Side-chain replacements in a minibinder against acetyltransferase YpeA

The binder covered a helix of Clostridium acetyltransferase YpeA, the loop following it and the start of the next helix, a surface mixing charged and nonpolar side chains. All structures and binding changes here were computed, and none was checked by measurement.

Target sequence: MNGKNNEQNIVIRRAKDKDINCLVELLTVLLTIETDFIIDTKQQKKGLPIMLEQSNQCCIIVAEHEGQVVGMCTGQLLTSTSEGGLKVILEDLVVAAEHRGRGIASLLVNAVEEWVVKNGALRIDLLADRRNIPALNFYKKHNWNSTELIALQKYLP

Starting binder, 71 residues: MTARELMRILLEYAPDDDLNRYAQALKEVAQKHPNYEKLSLDELAEAFKDVLPPEEFAELKAIVAKAKAEQ

The two are predicted to dock like this:
Amino acid sequence: MNGKNNEQNIVIRRAKDKDINCLVELLTVLLTIETDFIIDTKQQKKGLPIMLEQSNQCCIIVAEHEGQVVGMCTGQLLTSTSEGGLKVILEDLVVAAEHRGRGIASLLVNAVEEWVVKNGALRIDLLADRRNIPALNFYKKHNWNSTELIALQKYLP
Amino acid sequence: MTARELMRILLEYAPDDDLNRYAQALKEVAQKHPNYEKLSLDELAEAFKDVLPPEEFAELKAIVAKAKAEQ
Repeated sequence: MNGKNNEQNIVIRRAKDKDINCLVELLTVLLTIETDFIIDTKQQKKGLPIMLEQSNQCCIIVAEHEGQVVGMCTGQLLTSTSEGGLKVILEDLVVAAEHRGRGIASLLVNAVEEWVVKNGALRIDLLADRRNIPALNFYKKHNWNSTELIALQKYLP
Repeated sequence: MTARELMRILLEYAPDDDLNRYAQALKEVAQKHPNYEKLSLDELAEAFKDVLPPEEFAELKAIVAKAKAEQ
């Protein structure tokens, strides 16, 4: 079965080239409207195909409902000296507003975690906006732990 | 939802260099029109008149019309 049924009208799969515009649109609409983040849609349209082509180092997971992409999540492998091996950075976890509360975020994260295990990585990291209380509650419920680290950014010419 | 449909049209038919401006305009439309999700595609596109210069608004409307004709 392709995963369509009453309770599981959600298909979880790897993204394909045909999904790129849907993914860019999903990120743009959700992040631009629902957050104060400045989103560079042109850069996302360039960046997502690069990630898709690097399928050994990156995964893009999509949630599909009735043929339409309604959620996504990504993972990227990095070498970690502290782990003596690989870790994964989880990013781009989004679910369309009308599909929230149905466990789709859990399905997306689980698919990335399966990919993490398949690649022999033992740790998965993410950065979360401290103002996004629903997301923080989701991560706590699913056994993610806070650290004392903070994120610092510097743009270079 | 209609905002996603409009954005898909823009991603397919608009110049890439204009995408960030259209995304910012969508945000401004959503702020000015709290019920924007209830608008039809044509009504949502028309709301951009309030946030885009006239020439850019005309370009947006032409893009939407072209996409509908090709669907």

The starting design, which served as the first lead, laid its first helix near target Glu25 and its second along the target loop. Every replacement below was in the binder.

Step 1 changed Arg4 to Leu, Leu11 to Asn and Lys27 to Arg, and showed a predicted gain in affinity over the start. Leu4 gave up a salt bridge to target Glu25 but added packing on target Leu26. Asn11 made side-chain hydrogen bonds that leucine could not, reaching target Asn21, Glu25 and Lys45. Lys27 had bonded to the backbone of target Thr35, whereas Arg27, with its branched set of donors, also reached that of Leu31 and Phe37. The pose shifted too, so credit could not be divided. This became the current lead.

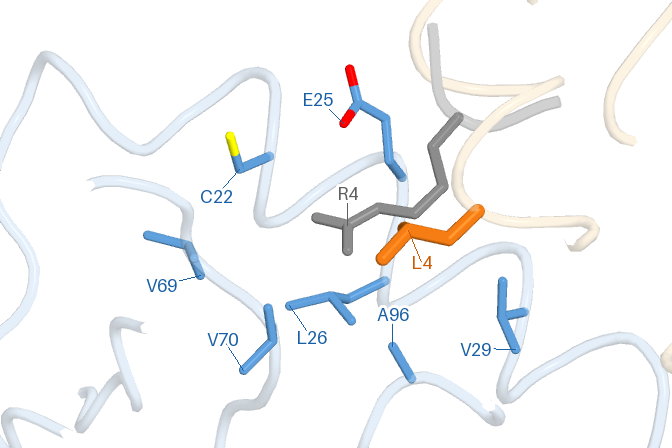
Arg4 to Leu near target Glu25, Leu26 and Val29, with the old side chain gray, the new one orange and target residues blue. Dashes in these pictures mark polar contacts in a single prediction; only those that persist from model to model count as bonds in the text.

Step 2, Asn11 to Lys with Arg27 to Gln, was predicted to bind far worse than the current lead. No reliable complex emerged. Both replacements disturbed hydrogen bonds just gained, and glutamine was probably too short to span the target loop as arginine had.

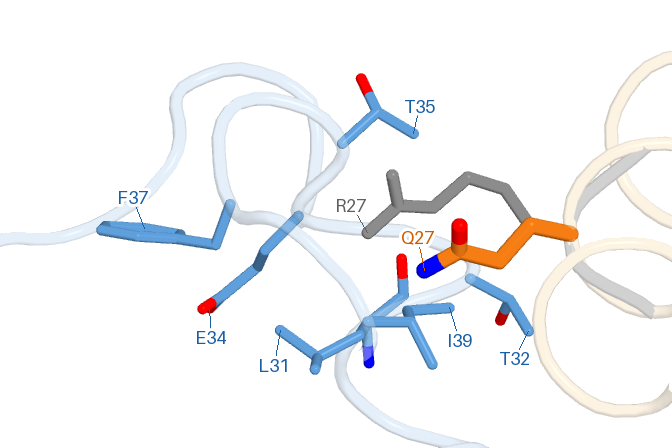
Arg27 to Gln, overlaid on the earlier pose, near target Leu31, Thr35 and Phe37.

Step 3 changed Leu4 to Phe and Asp17 to Asn, which the model said probably impaired recognition severely. The binder's placement became uncertain. Asn17 lacked the charge for the salt bridge to target Lys42, and a ring may have fitted poorly where Leu4 had met target Glu25, Leu26 and Val29.

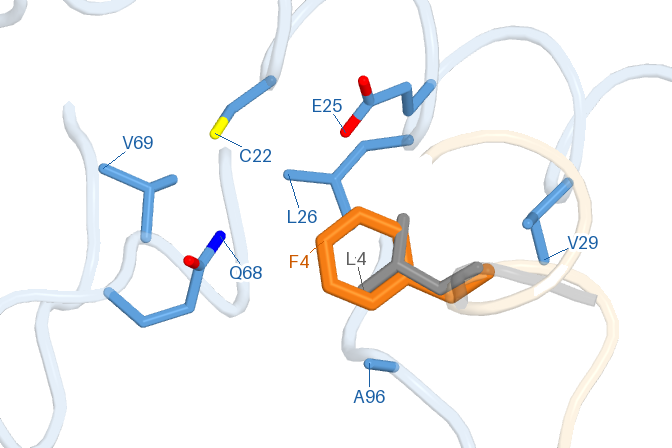
Leu4 to Phe near target Glu25, Leu26 and Val29.

In step 4, the binder carrying Arg8 to Leu, Gln24 to Trp and Arg27 to Tyr bound much less favorably in the calculation, without a dependable pose. Arg8 had paired with target Glu25, Gln24 had bonded to the target Ile39 backbone, and Arg27 had held the loop. The greasier substitutes were presumably poor partners for these polar groups.

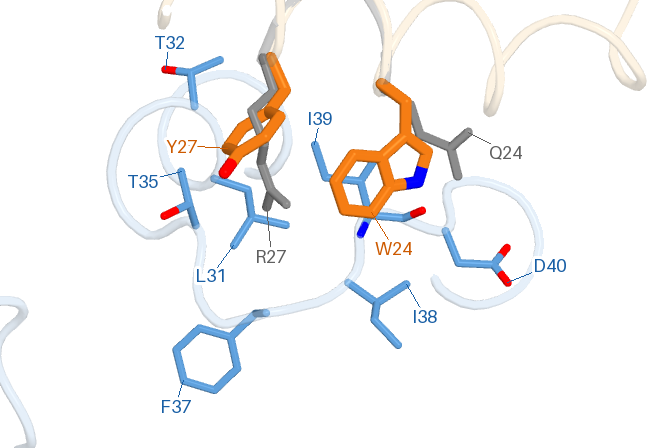
Arg27 to Tyr and Gln24 to Trp, overlaid on the earlier pose, near target Thr35, Phe37 and Ile39.

With Asp16 to Ala, Leu19 to Ala and Tyr36 to Arg in step 5, predicted affinity decreased sharply. The model could not place this variant with confidence. Ala16 could not keep the salt bridge to target Lys45, and position 36 lost the ring that had rested on target Thr32. Leu19 had only grazed the target.

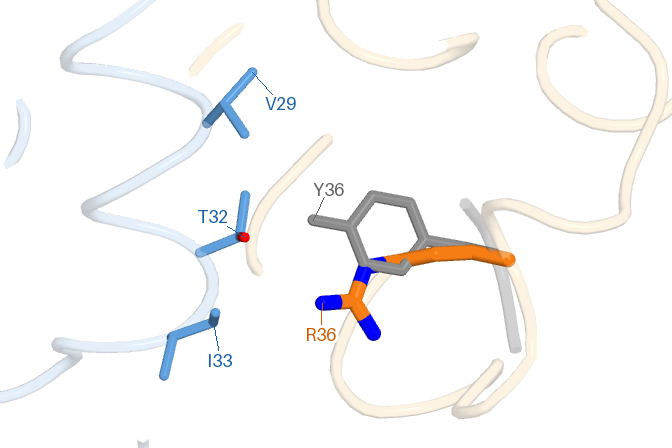
Tyr36 to Arg, overlaid on the earlier pose, near target Val29, Thr32 and Ile33.

When step 6 changed Asp17 to Glu and Gln24 to Gly, predicted binding went far down. The pose was again unreliable. Glu17 kept the charge facing target Lys42 but lengthened its reach, while Gly24 removed the side chain touching target Ile39 and may have loosened the second helix.

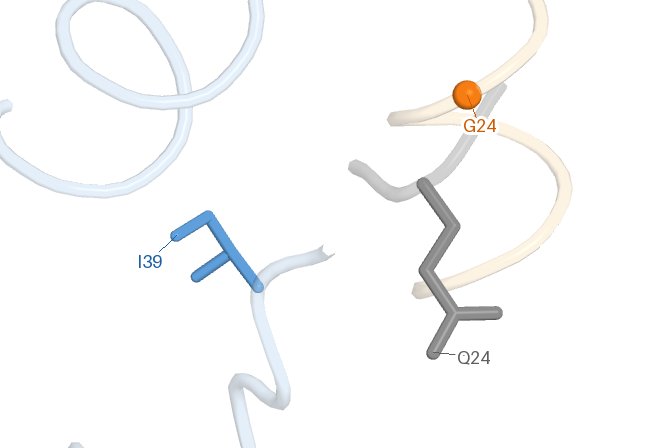
Gln24 to Gly beside target Ile39.

Step 7, with Asp16 to Phe, Arg27 to Ser and Tyr36 to His, showed a large predicted loss of affinity. No trustworthy arrangement was found. Phe16 offered target Lys45 no opposite charge, serine was probably too small to bridge the loop, and His36 put a smaller ring where tyrosine had met target Thr32.

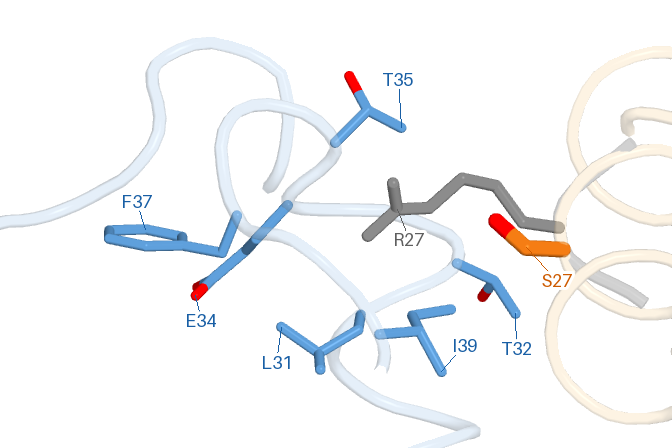
Arg27 to Ser, overlaid on the earlier pose, near target Leu31, Thr35 and Phe37.

Step 8 set Asn20 to Asp alone against the current lead, and its computed binding was greatly inferior. Asn20 had packed on target Asp40 and hydrogen bonded to target Thr41. The variant gave no convincing complex, plausibly because aspartate lost the amide donor and put a negative charge beside Asp40.

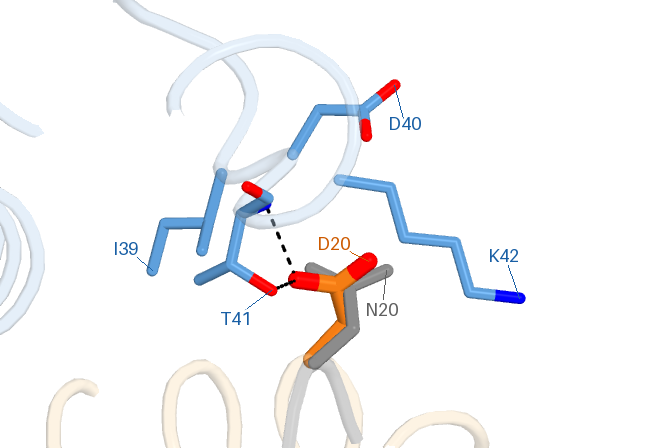
Asn20 to Asp near target Asp40, Thr41 and Lys42.

Step 9, Leu26 to Ile, probably damaged recognition badly according to the model. Binder Leu26 had packed on target Thr32, and the variant had no credible pose. Isoleucine branches closer to the backbone and may have disturbed helix packing, though that contact hardly explained so large an effect.

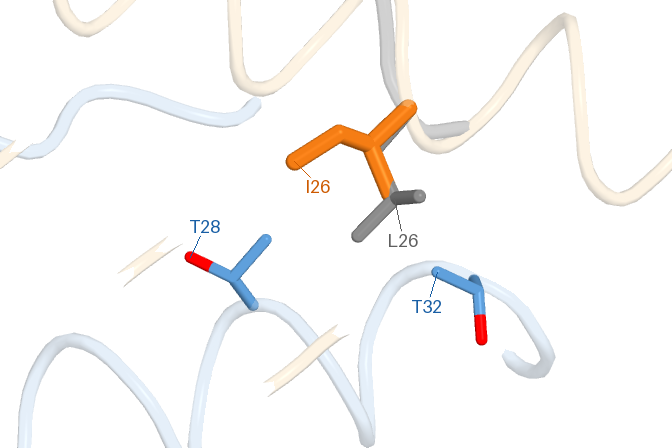
Binder Leu26 to Ile near target Thr28 and Thr32.

In step 10, Arg27 to Phe, Tyr36 to Ala and Glu37 to Asp compared very unfavorably in computed binding. The binding mode was unresolved. Phe27 had no side-chain donors for the loop, Ala36 offered target Thr32 little surface, and Asp37 shortened the side chain that had paired with target Arg100. The step 1 design remained the current lead.

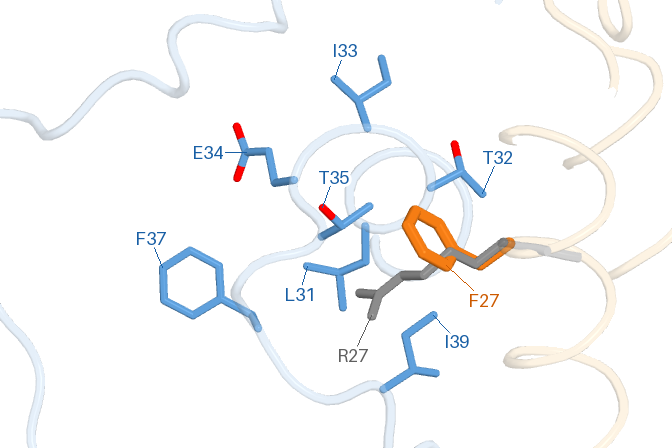
Arg27 to Phe, overlaid on the earlier pose, near target Leu31, Thr35 and Phe37.

After step 11 changed Leu19 to Phe and Tyr36 to Phe, predicted affinity increased. Leu19 had only brushed target Thr41 and Lys45, whereas the larger Phe19 packed on Val24 and Thr41, apparently filling spare room. Phe36 still rested on target Thr32, suggesting that the lost hydroxyl bond was dispensable. Both replacements entered the current lead.

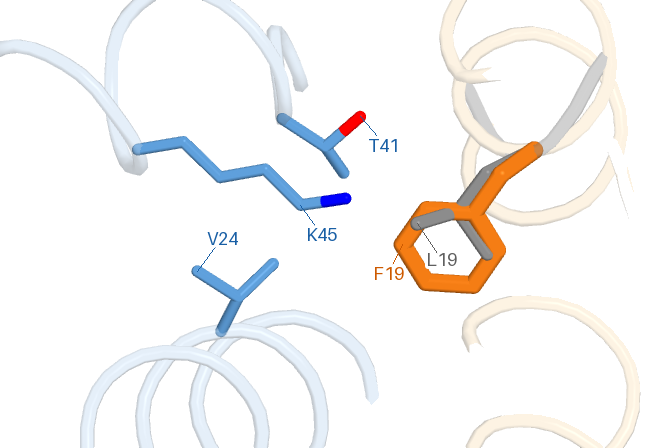
Leu19 to Phe near target Val24, Thr41 and Lys45.

With Phe19 to Leu and Arg27 to Lys in step 12, modelled binding went down steeply. Leu19 lost touch with target Val24. Lys27 kept backbone bonds to target Thr35 and Phe37 but not those Arg27 now made to Leu31 and Glu34. Either loss may have mattered, and neither replacement was kept.

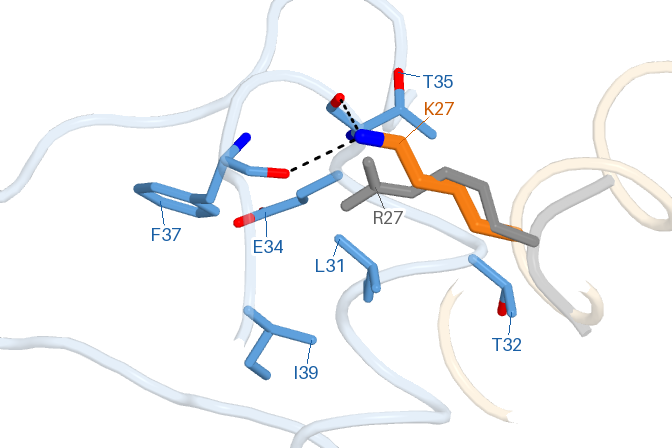
Arg27 to Lys near target Leu31, Glu34, Thr35 and Phe37.

Step 13, Met1 to Asp with Arg27 to Ile, showed a predicted loss of affinity. Met1 had packed on target Glu98 and His99, while Asp1 brought a like charge close to Glu98. Ile27 packed on target Leu31, Thr32 and Ile39 but made no hydrogen bonds. That packing may have partly compensated, since the drop was milder than with lysine, although the accompanying replacements differed. The current lead stood.

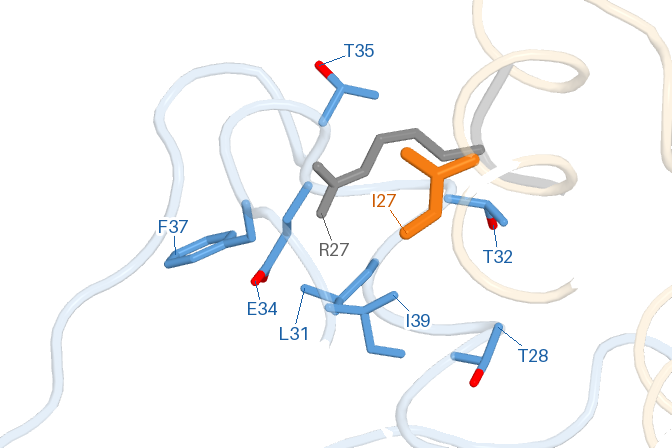
Arg27 to Ile near target Leu31, Thr32 and Ile39.

Step 14 set Arg8 to His against the current lead, and its predicted binding was superior. His8 traded the salt bridge to target Glu25 for a hydrogen bond and lost the bond to the target Val69 backbone, while binder Asn11 regained a bond to the target Asn21 backbone. A more compact side chain may have let the first helix settle better. His8 was carried forward.

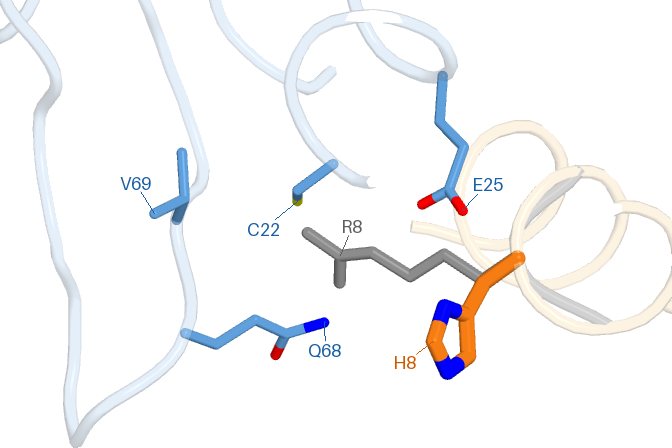
Arg8 to His near target Glu25 and Val69.

Step 15 changed Ala3 to Tyr, Leu4 to Tyr and Glu37 to Ile, which by the model probably weakened recognition greatly. Tyr3 added hydrogen bonds to target Ala97 and Arg100, and Tyr4 packed much as leucine had. However, Ile37 lost the salt bridge to Arg100, and binder Met7 came off target Glu25 and Thr28, perhaps displaced by the rings. The variant was dropped.

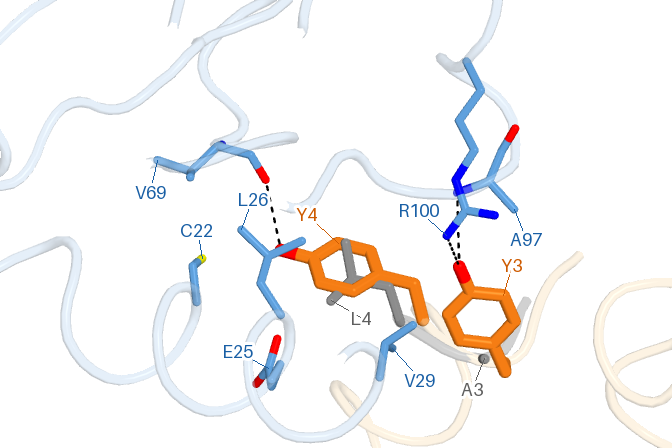
Leu4 to Tyr and Ala3 to Tyr near target Glu25, Val29, Ala97 and Arg100.

In step 16, the binder carrying Met1 to Gly and Gln24 to Asn bound more favorably than the current lead in the calculation. Gly1 shed methionine's packing around target Glu98 but kept the backbone bond to it. The shorter Asn24 held target Ile39 as glutamine had. The contacts did not explain the gain. This became the current lead.

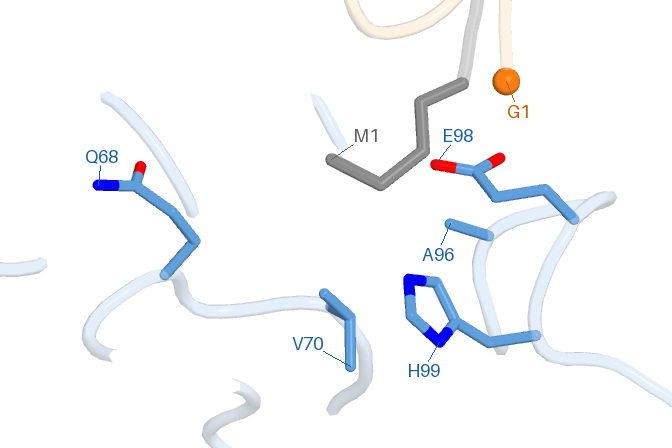
Met1 to Gly near target Val70, Glu98 and His99.

With Gly1 to Met, His8 to Arg and Asn24 to Glu in step 17, predicted affinity decreased heavily. Met1 regained packing on target Glu98 and Arg8 its salt bridge to Glu25, but binder Asn11 lost contact with target Asn21. Glu24, lacking an amide donor, no longer bonded to the target Ile39 backbone. Arg8 had already fared worse than histidine, and Glu24 plausibly added to the cost.

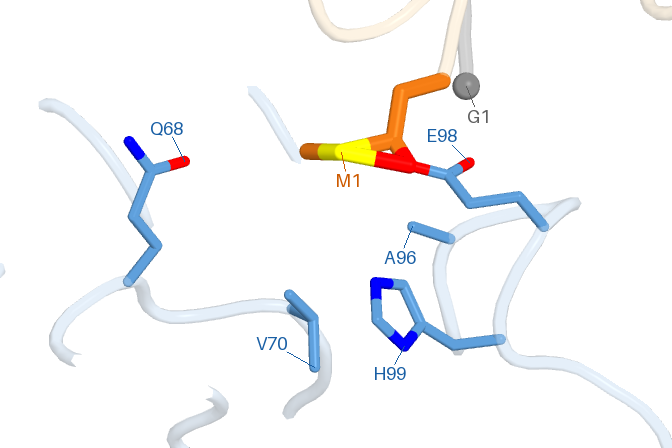
Gly1 to Met near target Val70, Glu98 and His99.

The step 16 design was the best overall, with a confidently modelled interface and predicted binding far better than the start.

Final binder: GTALELMHILNEYAPDDDFNRYANALREVAQKHPNFEKLSLDELAEAFKDVLPPEEFAELKAIVAKAKAEQ

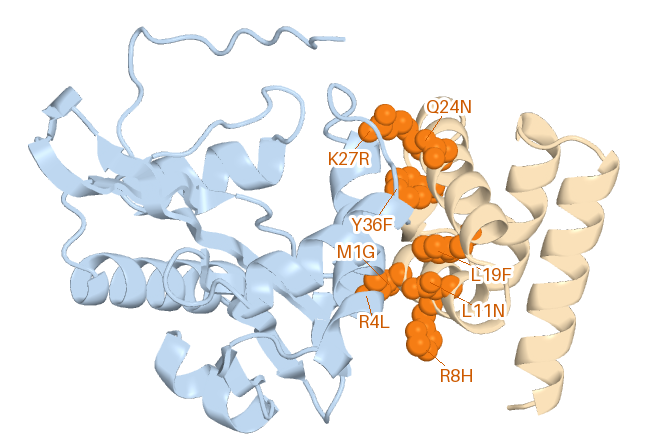
The final complex, with the target pale blue, the binder pale orange and side chains differing from the start as orange spheres.

The predictions favored a binder that donated hydrogen bonds to the exposed backbone of the target loop, through Arg27 and amides at positions 20 and 24. Around target Glu25, they favored compact polar His8 and Asn11 beside nonpolar Leu4. Binder Phe19 suited target Val24 and Thr41, and binder Leu26 and Phe36 suited Thr32. The acids at binder positions 16, 17 and 37 paired with target Lys45, Lys42 and Arg100 and looked worth keeping.

Judged from single replacements, the things to avoid were Asp20, Ile26 and a return to Arg8. With less certainty, because they came in combinations, the predictions also disfavored replacing Arg27, placing rings at positions 3 and 4, and putting acids at positions 1 and 24.